# Designing a nanobody against a Shewanella cadherin-like domain

The surface the binder covers on its target, a cadherin-like domain-containing protein from Shewanella, is framed by two stretches of exposed backbone, Gly38 to Tyr40 and Thr68 to Thr72. Around them lie aromatic and aliphatic target side chains, including Tyr40, Tyr57, Leu67, Ile69 and Ile71. The starting nanobody meets the first stretch with its CDR3 loop, and the second with CDR2 and the adjoining framework.

Target sequence: SDIDSTLSVVSFTVNSNTVTAGTTVALEGGSLIINADGSYTFTPNANWNGQVPVITYTTNTGSTATLTINITPVDDPSVLVN

Starting nanobody: QVQLQESGGGLVQPGGSLRLSCAASGYTISDYNHNWVRQAPGEGREWVSGIAARANVTYYADSVKGRFTIARDNVKNTLYLLMDSLKSDDTAVYYCARSEVASFFESAFDYWGQGTQVTVSS

All structures and binding changes described here are predictions of a computational model, not experimental observations. Residues are numbered sequentially along each chain, not by an antibody scheme. Each candidate is made from, and compared with, the parent sequence, meaning the best design so far.

1. What follows from mutating binder serine 103 to asparagine in CDR3? The candidate is expected to bind about as well as the parent sequence, which stays in place. Ser103 hydrogen-bonds to the backbone of target Gly38. The longer Asn103 bonds to the backbone of target Asp37 instead and rests against Gly38 and Ser39, apparently an even exchange.

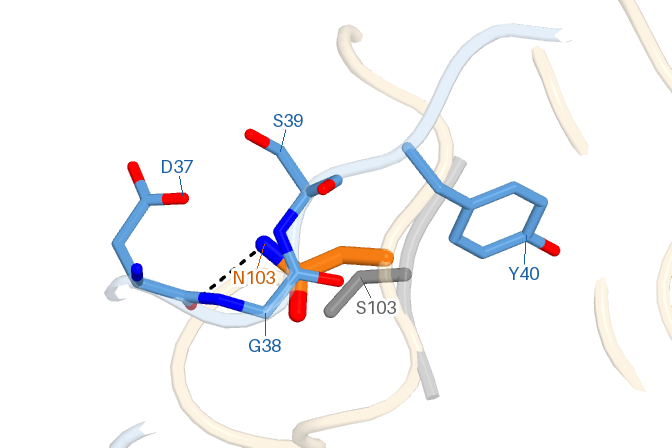
Serine 103 to asparagine, with the old side chain in gray, the new one in orange, and target Asp37, Gly38, Ser39 and Tyr40 in blue. These views use one predicted model apiece and draw its polar contacts as dashes; the text goes by what most predictions agree on, which may be fewer bonds.

2. How does the binder fare with tyrosine 59 to phenylalanine in CDR2? Predicted binding is essentially unchanged, and the mutation is not kept. Both rings lie against target Tyr40 and Ile69, which suggests that the tyrosine hydroxyl adds little. Elsewhere, binder Arg72 gains a salt bridge with target Asp75, while binder Val57 loses touch with target Pro44.

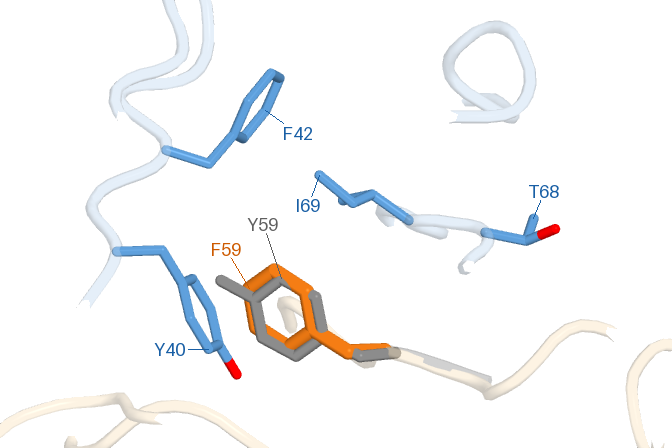
Tyrosine 59 to phenylalanine, beside target Tyr40, Phe42 and Ile69.

3. What is the effect of phenylalanine 104 to leucine in CDR3? This candidate is expected to be a stronger binder and becomes the parent sequence. Leu104 keeps the backbone hydrogen bond with target Gly38 and the contacts with target Tyr40, Tyr57 and Leu67, though it no longer reaches Ile34. No new contact explains the gain; a smaller, branched side chain may simply fit this hydrophobic pocket more comfortably.

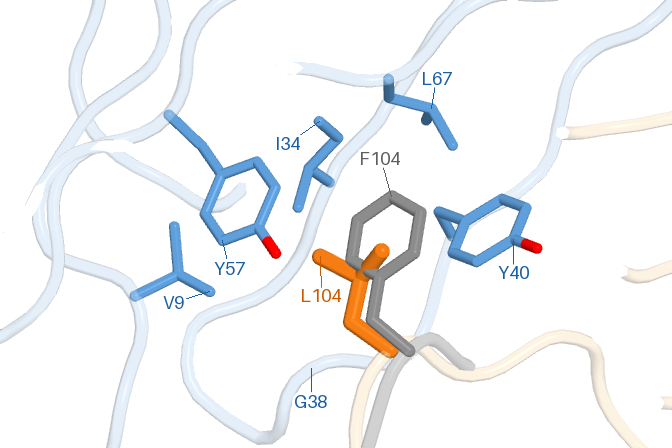
Phenylalanine 104 to leucine, among target Ile34, Tyr40, Tyr57 and Leu67.

4. What happens when valine 57 to leucine and threonine 58 to serine in CDR2 are combined with alanine 102 to glutamine in CDR3? A stronger binder is expected, and all three mutations enter the parent sequence. Where Val57 touches only target Pro44, the longer Leu57 also reaches Phe42 and Ile71. Binder positions 58 and 102 keep their backbone hydrogen bonds with target Asn70 and Tyr40, respectively. Fuller hydrophobic packing at 57 is a plausible contributor, but the effects of the three mutations cannot be separated.

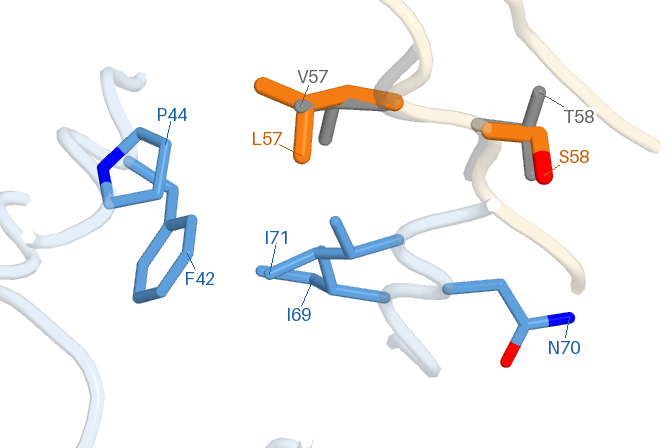
Valine 57 to leucine and threonine 58 to serine, with target Phe42, Pro44, Asn70 and Ile71.

5. What does leucine 57 to tyrosine do in CDR2? The result is expected to be a weaker binder, so Leu57 stays. The tyrosine retains contact with target Phe42, Pro44 and Ile71, adds Ile69, and hydrogen-bonds to the Phe42 backbone, while binder Phe105 loses contact with target Thr59. The local contacts do not explain the decline, although the bulky ring may shift how the nanobody sits.

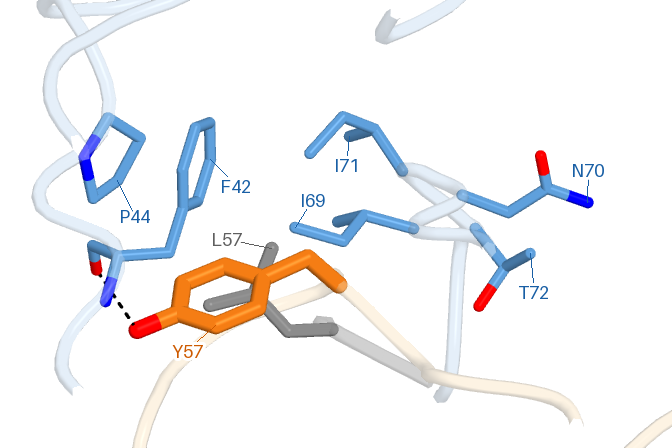
Leucine 57 to tyrosine, near target Phe42, Pro44, Ile69 and Ile71.

6. How does tyrosine 59 to methionine in CDR2 compare? This candidate is expected to be a weaker binder and is set aside. Met59 touches the same target residues as Tyr59: Tyr40, Leu67 and Ile69. Since phenylalanine is tolerated here, a reasonable inference is that a flat, rigid ring suits this patch better than a flexible chain.

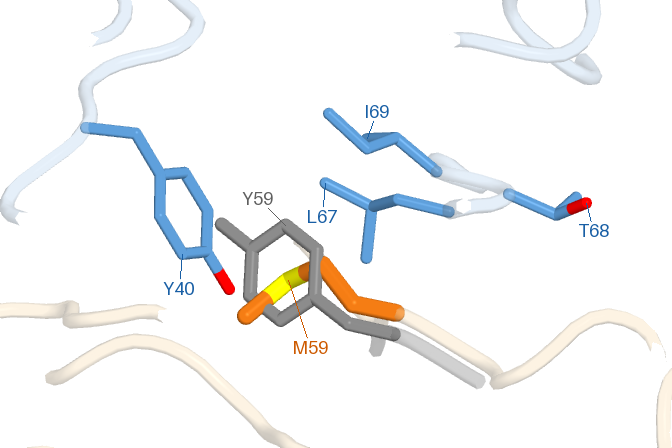
Tyrosine 59 to methionine, against target Tyr40, Leu67 and Ile69.

7. What comes of leucine 104 to histidine in CDR3? A much weaker binder is expected, and the parent sequence stands. His104 still touches target Tyr40 and Leu67, but it trades packing against target Tyr57 for a hydrogen bond and loses the backbone bond with Gly38. Binder Trp47 also parts from target Leu67. Placing a polar ring in a hydrophobic pocket probably costs more than is recovered through new contacts, such as binder Arg19 with target Val81.

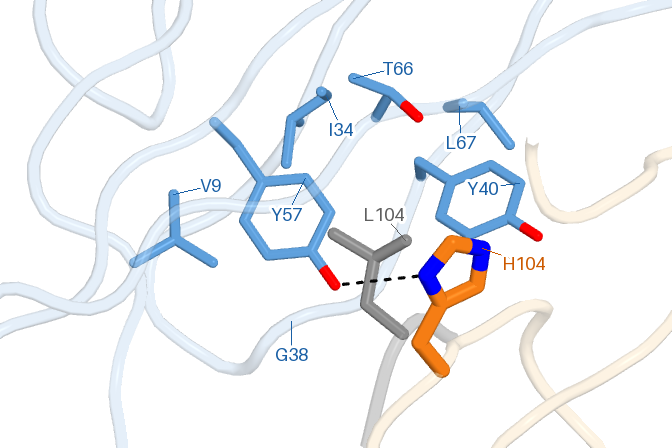
Leucine 104 to histidine, with target Gly38, Tyr40, Tyr57 and Leu67.

8. Where does valine 101 to serine in CDR3 leave the design? It is expected to be a weaker binder, so Val101 is retained. Either side chain only grazes target Ser39. Elsewhere, binder Asn74 gains a hydrogen bond to target Asp75, and binder Phe105 loses target Thr59. These contacts offer no clear explanation; valine may help support the shape of the loop.

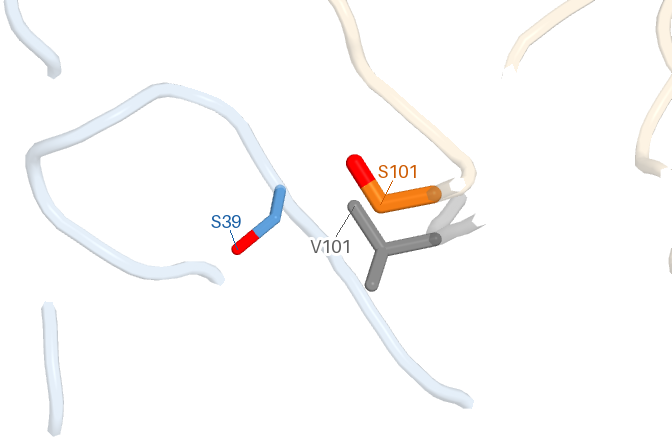
Valine 101 to serine, next to target Ser39.

9. And what of glutamate 106 to proline, also in CDR3? The candidate is expected to be a stronger binder and takes over as the parent sequence. Neither residue makes lasting contact with the target, so the effect is probably indirect: proline restricts the backbone and may hold CDR3 in a suitable conformation. In the binder framework, Asp62 now touches and hydrogen-bonds to target Thr66. Binder Phe105 loses target Thr59 here too, so that loss alone is a poor explanation for candidates 5 and 8.

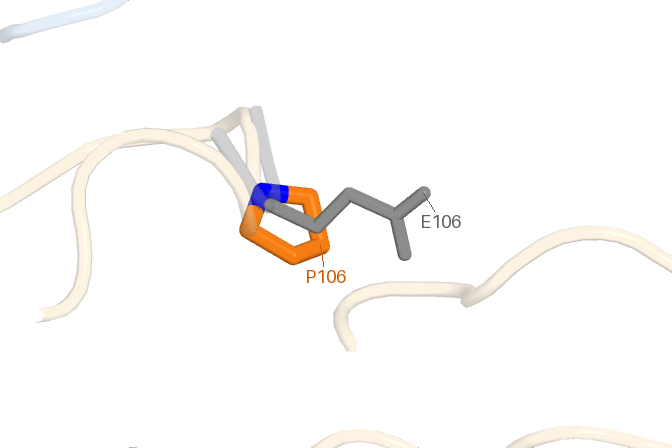
Glutamate 106 to proline, with no target residue near enough to be drawn.

10. How does the design respond to glutamine 102 to threonine in CDR3? It is expected to be a weaker binder, and Gln102 remains. Thr102 preserves the backbone bond and packing with target Tyr40 and adds a side-chain hydrogen bond to that residue's backbone. However, binder Asn56 loses a hydrogen bond to target Thr72, and binder Tyr59 loses target Leu67. The local gain may come at the expense of the fit along CDR2.

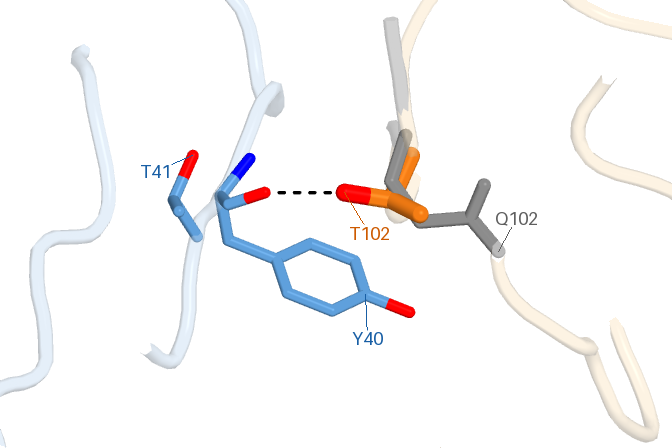
Glutamine 102 to threonine, beside target Tyr40 and Thr41.

11. What does leucine 104 to phenylalanine, which restores the starting CDR3 residue, do in the present parent sequence? A weaker binder is expected, so Leu104 stays. The ring keeps the backbone bond with target Gly38 and the contacts with target Tyr40 and Tyr57. It adds packing against Val9, Ile34 and Gly38 but leaves Leu67. As in candidate 3, the fit within this pocket seems to matter more than how widely a side chain reaches.

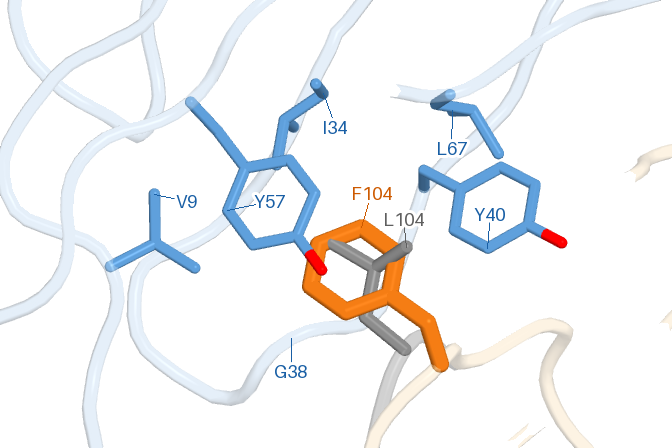
Leucine 104 to phenylalanine, among target Val9, Ile34, Tyr40, Tyr57 and Leu67.

12. What is the outcome of serine 58 to tyrosine in CDR2? The candidate is expected to be a comparable binder, and Ser58 is kept. Tyr58 maintains the backbone bond with target Asn70, lies across Asn70 and Thr72, and hydrogen-bonds to Thr72. Binder Asp62 gains a backbone bond with target Thr66, but binder Asn56 loses a bond to Thr72, so gains and losses may cancel.

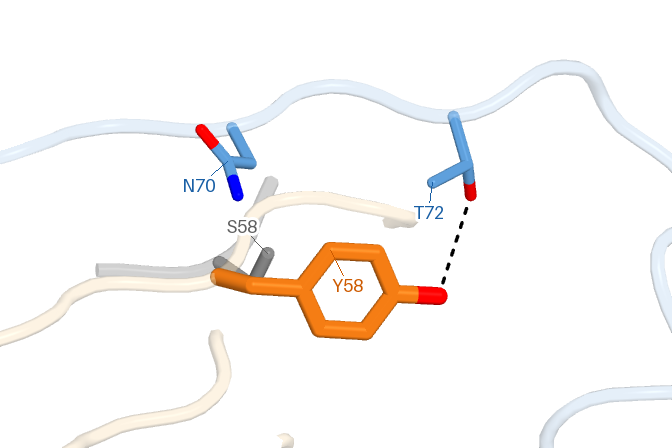
Serine 58 to tyrosine, with target Asn70 and Thr72.

13. How does serine 58 to phenylalanine fare at the same site? Predicted binding again stays about level, leaving the parent sequence unchanged. Phe58 keeps serine's backbone bond and covers target Asn70 and Thr72, while binder Asn56 loses the same bond to Thr72. Position 58 appears to work mainly through its backbone, with little to gain from a ring over these polar residues.

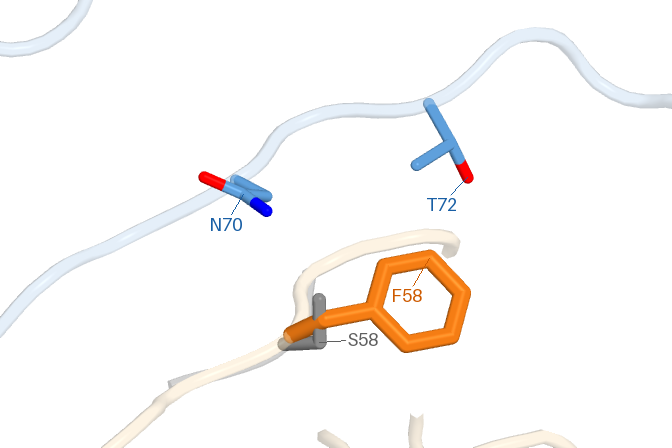
Serine 58 to phenylalanine, with target Asn70 and Thr72.

14. What results from serine 58 to asparagine in CDR2, together with serine 103 to tyrosine and leucine 104 to phenylalanine in CDR3? This candidate is expected to be a much weaker binder, and none of its mutations is kept. Asn58 preserves the backbone bond with target Asn70. Tyr103 lies against target Asp37, Gly38 and Ser39 but lacks serine's hydrogen bond to Gly38, and Phe104 adds packing with target Ile34 and Gly38. The decline exceeds that of Phe104 alone, so the other mutations probably contribute, perhaps because neighboring rings crowd CDR3.

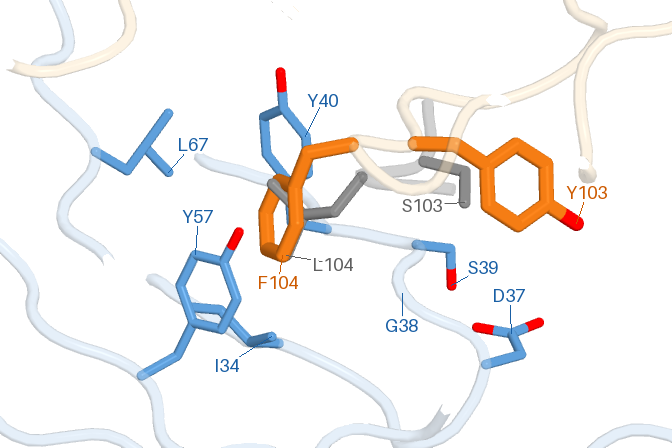
Leucine 104 to phenylalanine and serine 103 to tyrosine, near target Asp37, Gly38, Ser39, Tyr40 and Tyr57.

15. How do asparagine 56 to phenylalanine and tyrosine 59 to isoleucine in CDR2 work alongside leucine 104 to isoleucine in CDR3? Together they are expected to give a much weaker binder, and the parent sequence holds. Phe56 keeps the backbone pairing with target Thr72 but loses a further hydrogen bond to it, and its packing moves from Thr72 and Val74 to Pro73 and Val74. Both isoleucines retain their predecessors' target partners, while binder Leu57 exchanges target Pro44 for Ile69. Losing the ring at 59 may hurt, as with methionine, but no single mutation can be blamed.

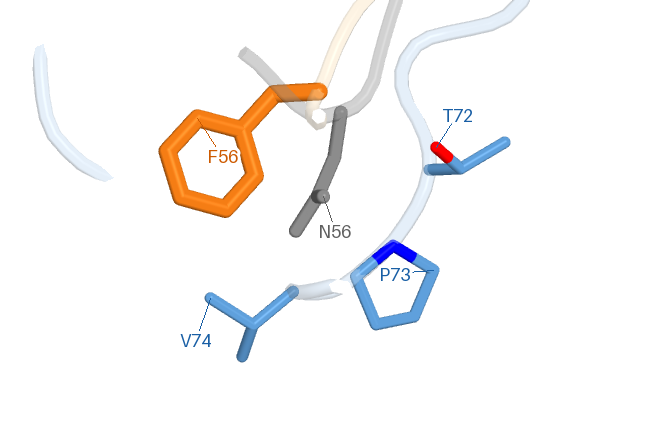
Asparagine 56 to phenylalanine, beside target Thr72, Pro73 and Val74.

16. What happens with leucine 57 to valine in CDR2, plus glutamine 102 to alanine and leucine 104 to phenylalanine in CDR3? A much weaker binder is expected, so these returns to the starting residues are dropped. Val57 touches target Pro44 but not Phe42 or Ile71, Ala102 keeps glutamine's contacts with target Tyr40, and Phe104 shifts from target Leu67 toward Val9 and Ile34. The decline is larger than with Phe104 alone, suggesting that Leu57, Gln102 or both are useful.

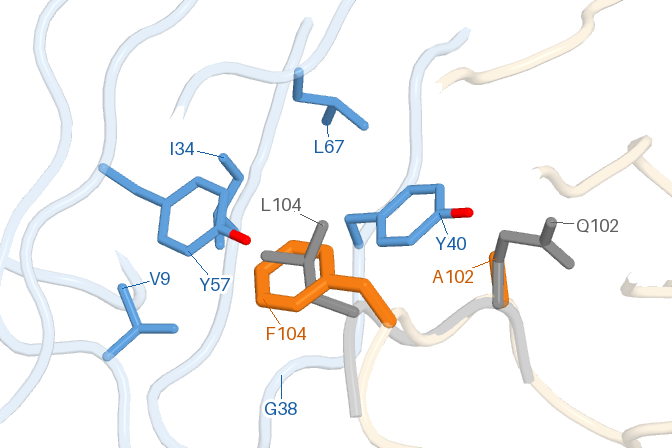
Leucine 104 to phenylalanine and glutamine 102 to alanine, with target Val9, Ile34, Tyr40, Tyr57 and Leu67.

The best design overall is candidate 9, which is expected to be a much stronger binder than the starting nanobody and has a confidently predicted interface. It carries valine 57 to leucine, threonine 58 to serine, alanine 102 to glutamine, phenylalanine 104 to leucine and glutamate 106 to proline.

Final nanobody: QVQLQESGGGLVQPGGSLRLSCAASGYTISDYNHNWVRQAPGEGREWVSGIAARANLSYYADSVKGRFTIARDNVKNTLYLLMDSLKSDDTAVYYCARSEVQSLFPSAFDYWGQGTQVTVSS

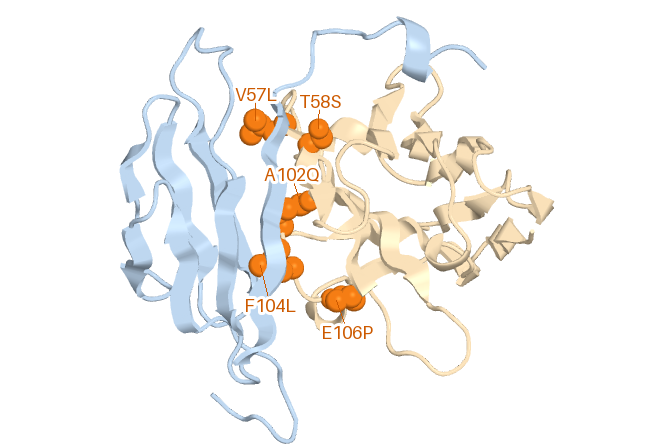
The whole final complex, with the target in pale blue, the binder in pale orange, and side chains that differ from the start as orange spheres.

For this target, the predictions favor a binder that pairs with both stretches of exposed backbone. Binder positions 56, 58 and 60 bond with target Thr72, Asn70 and Thr68, while binder positions 102 and 104 bond with target Tyr40 and Gly38. Binder Phe105, never varied here, covers the target loop from Leu7 to Val9.

Among the binder's side chains, the predictions favor leucine at 104 against target Tyr40, Tyr57 and Leu67, leucine at 57 against target Phe42, Pro44 and Ile71, and an aromatic ring at 59. They also prefer glutamine to threonine at 102, and they favor Val101 and Pro106, which may shape CDR3 while making little or no target contact. Position 103 accepts a small polar residue, either serine or asparagine, and position 58 tolerates serine or a ring.

The models argue against histidine at 104 above all, and also against phenylalanine at 104, tyrosine at 57, methionine at 59 and serine at 101. On this surface, extra bulk or an added hydrogen bond does not by itself improve predicted binding; the favored side chains seem to be those that fit the hydrophobic patches while leaving the backbone pairing intact.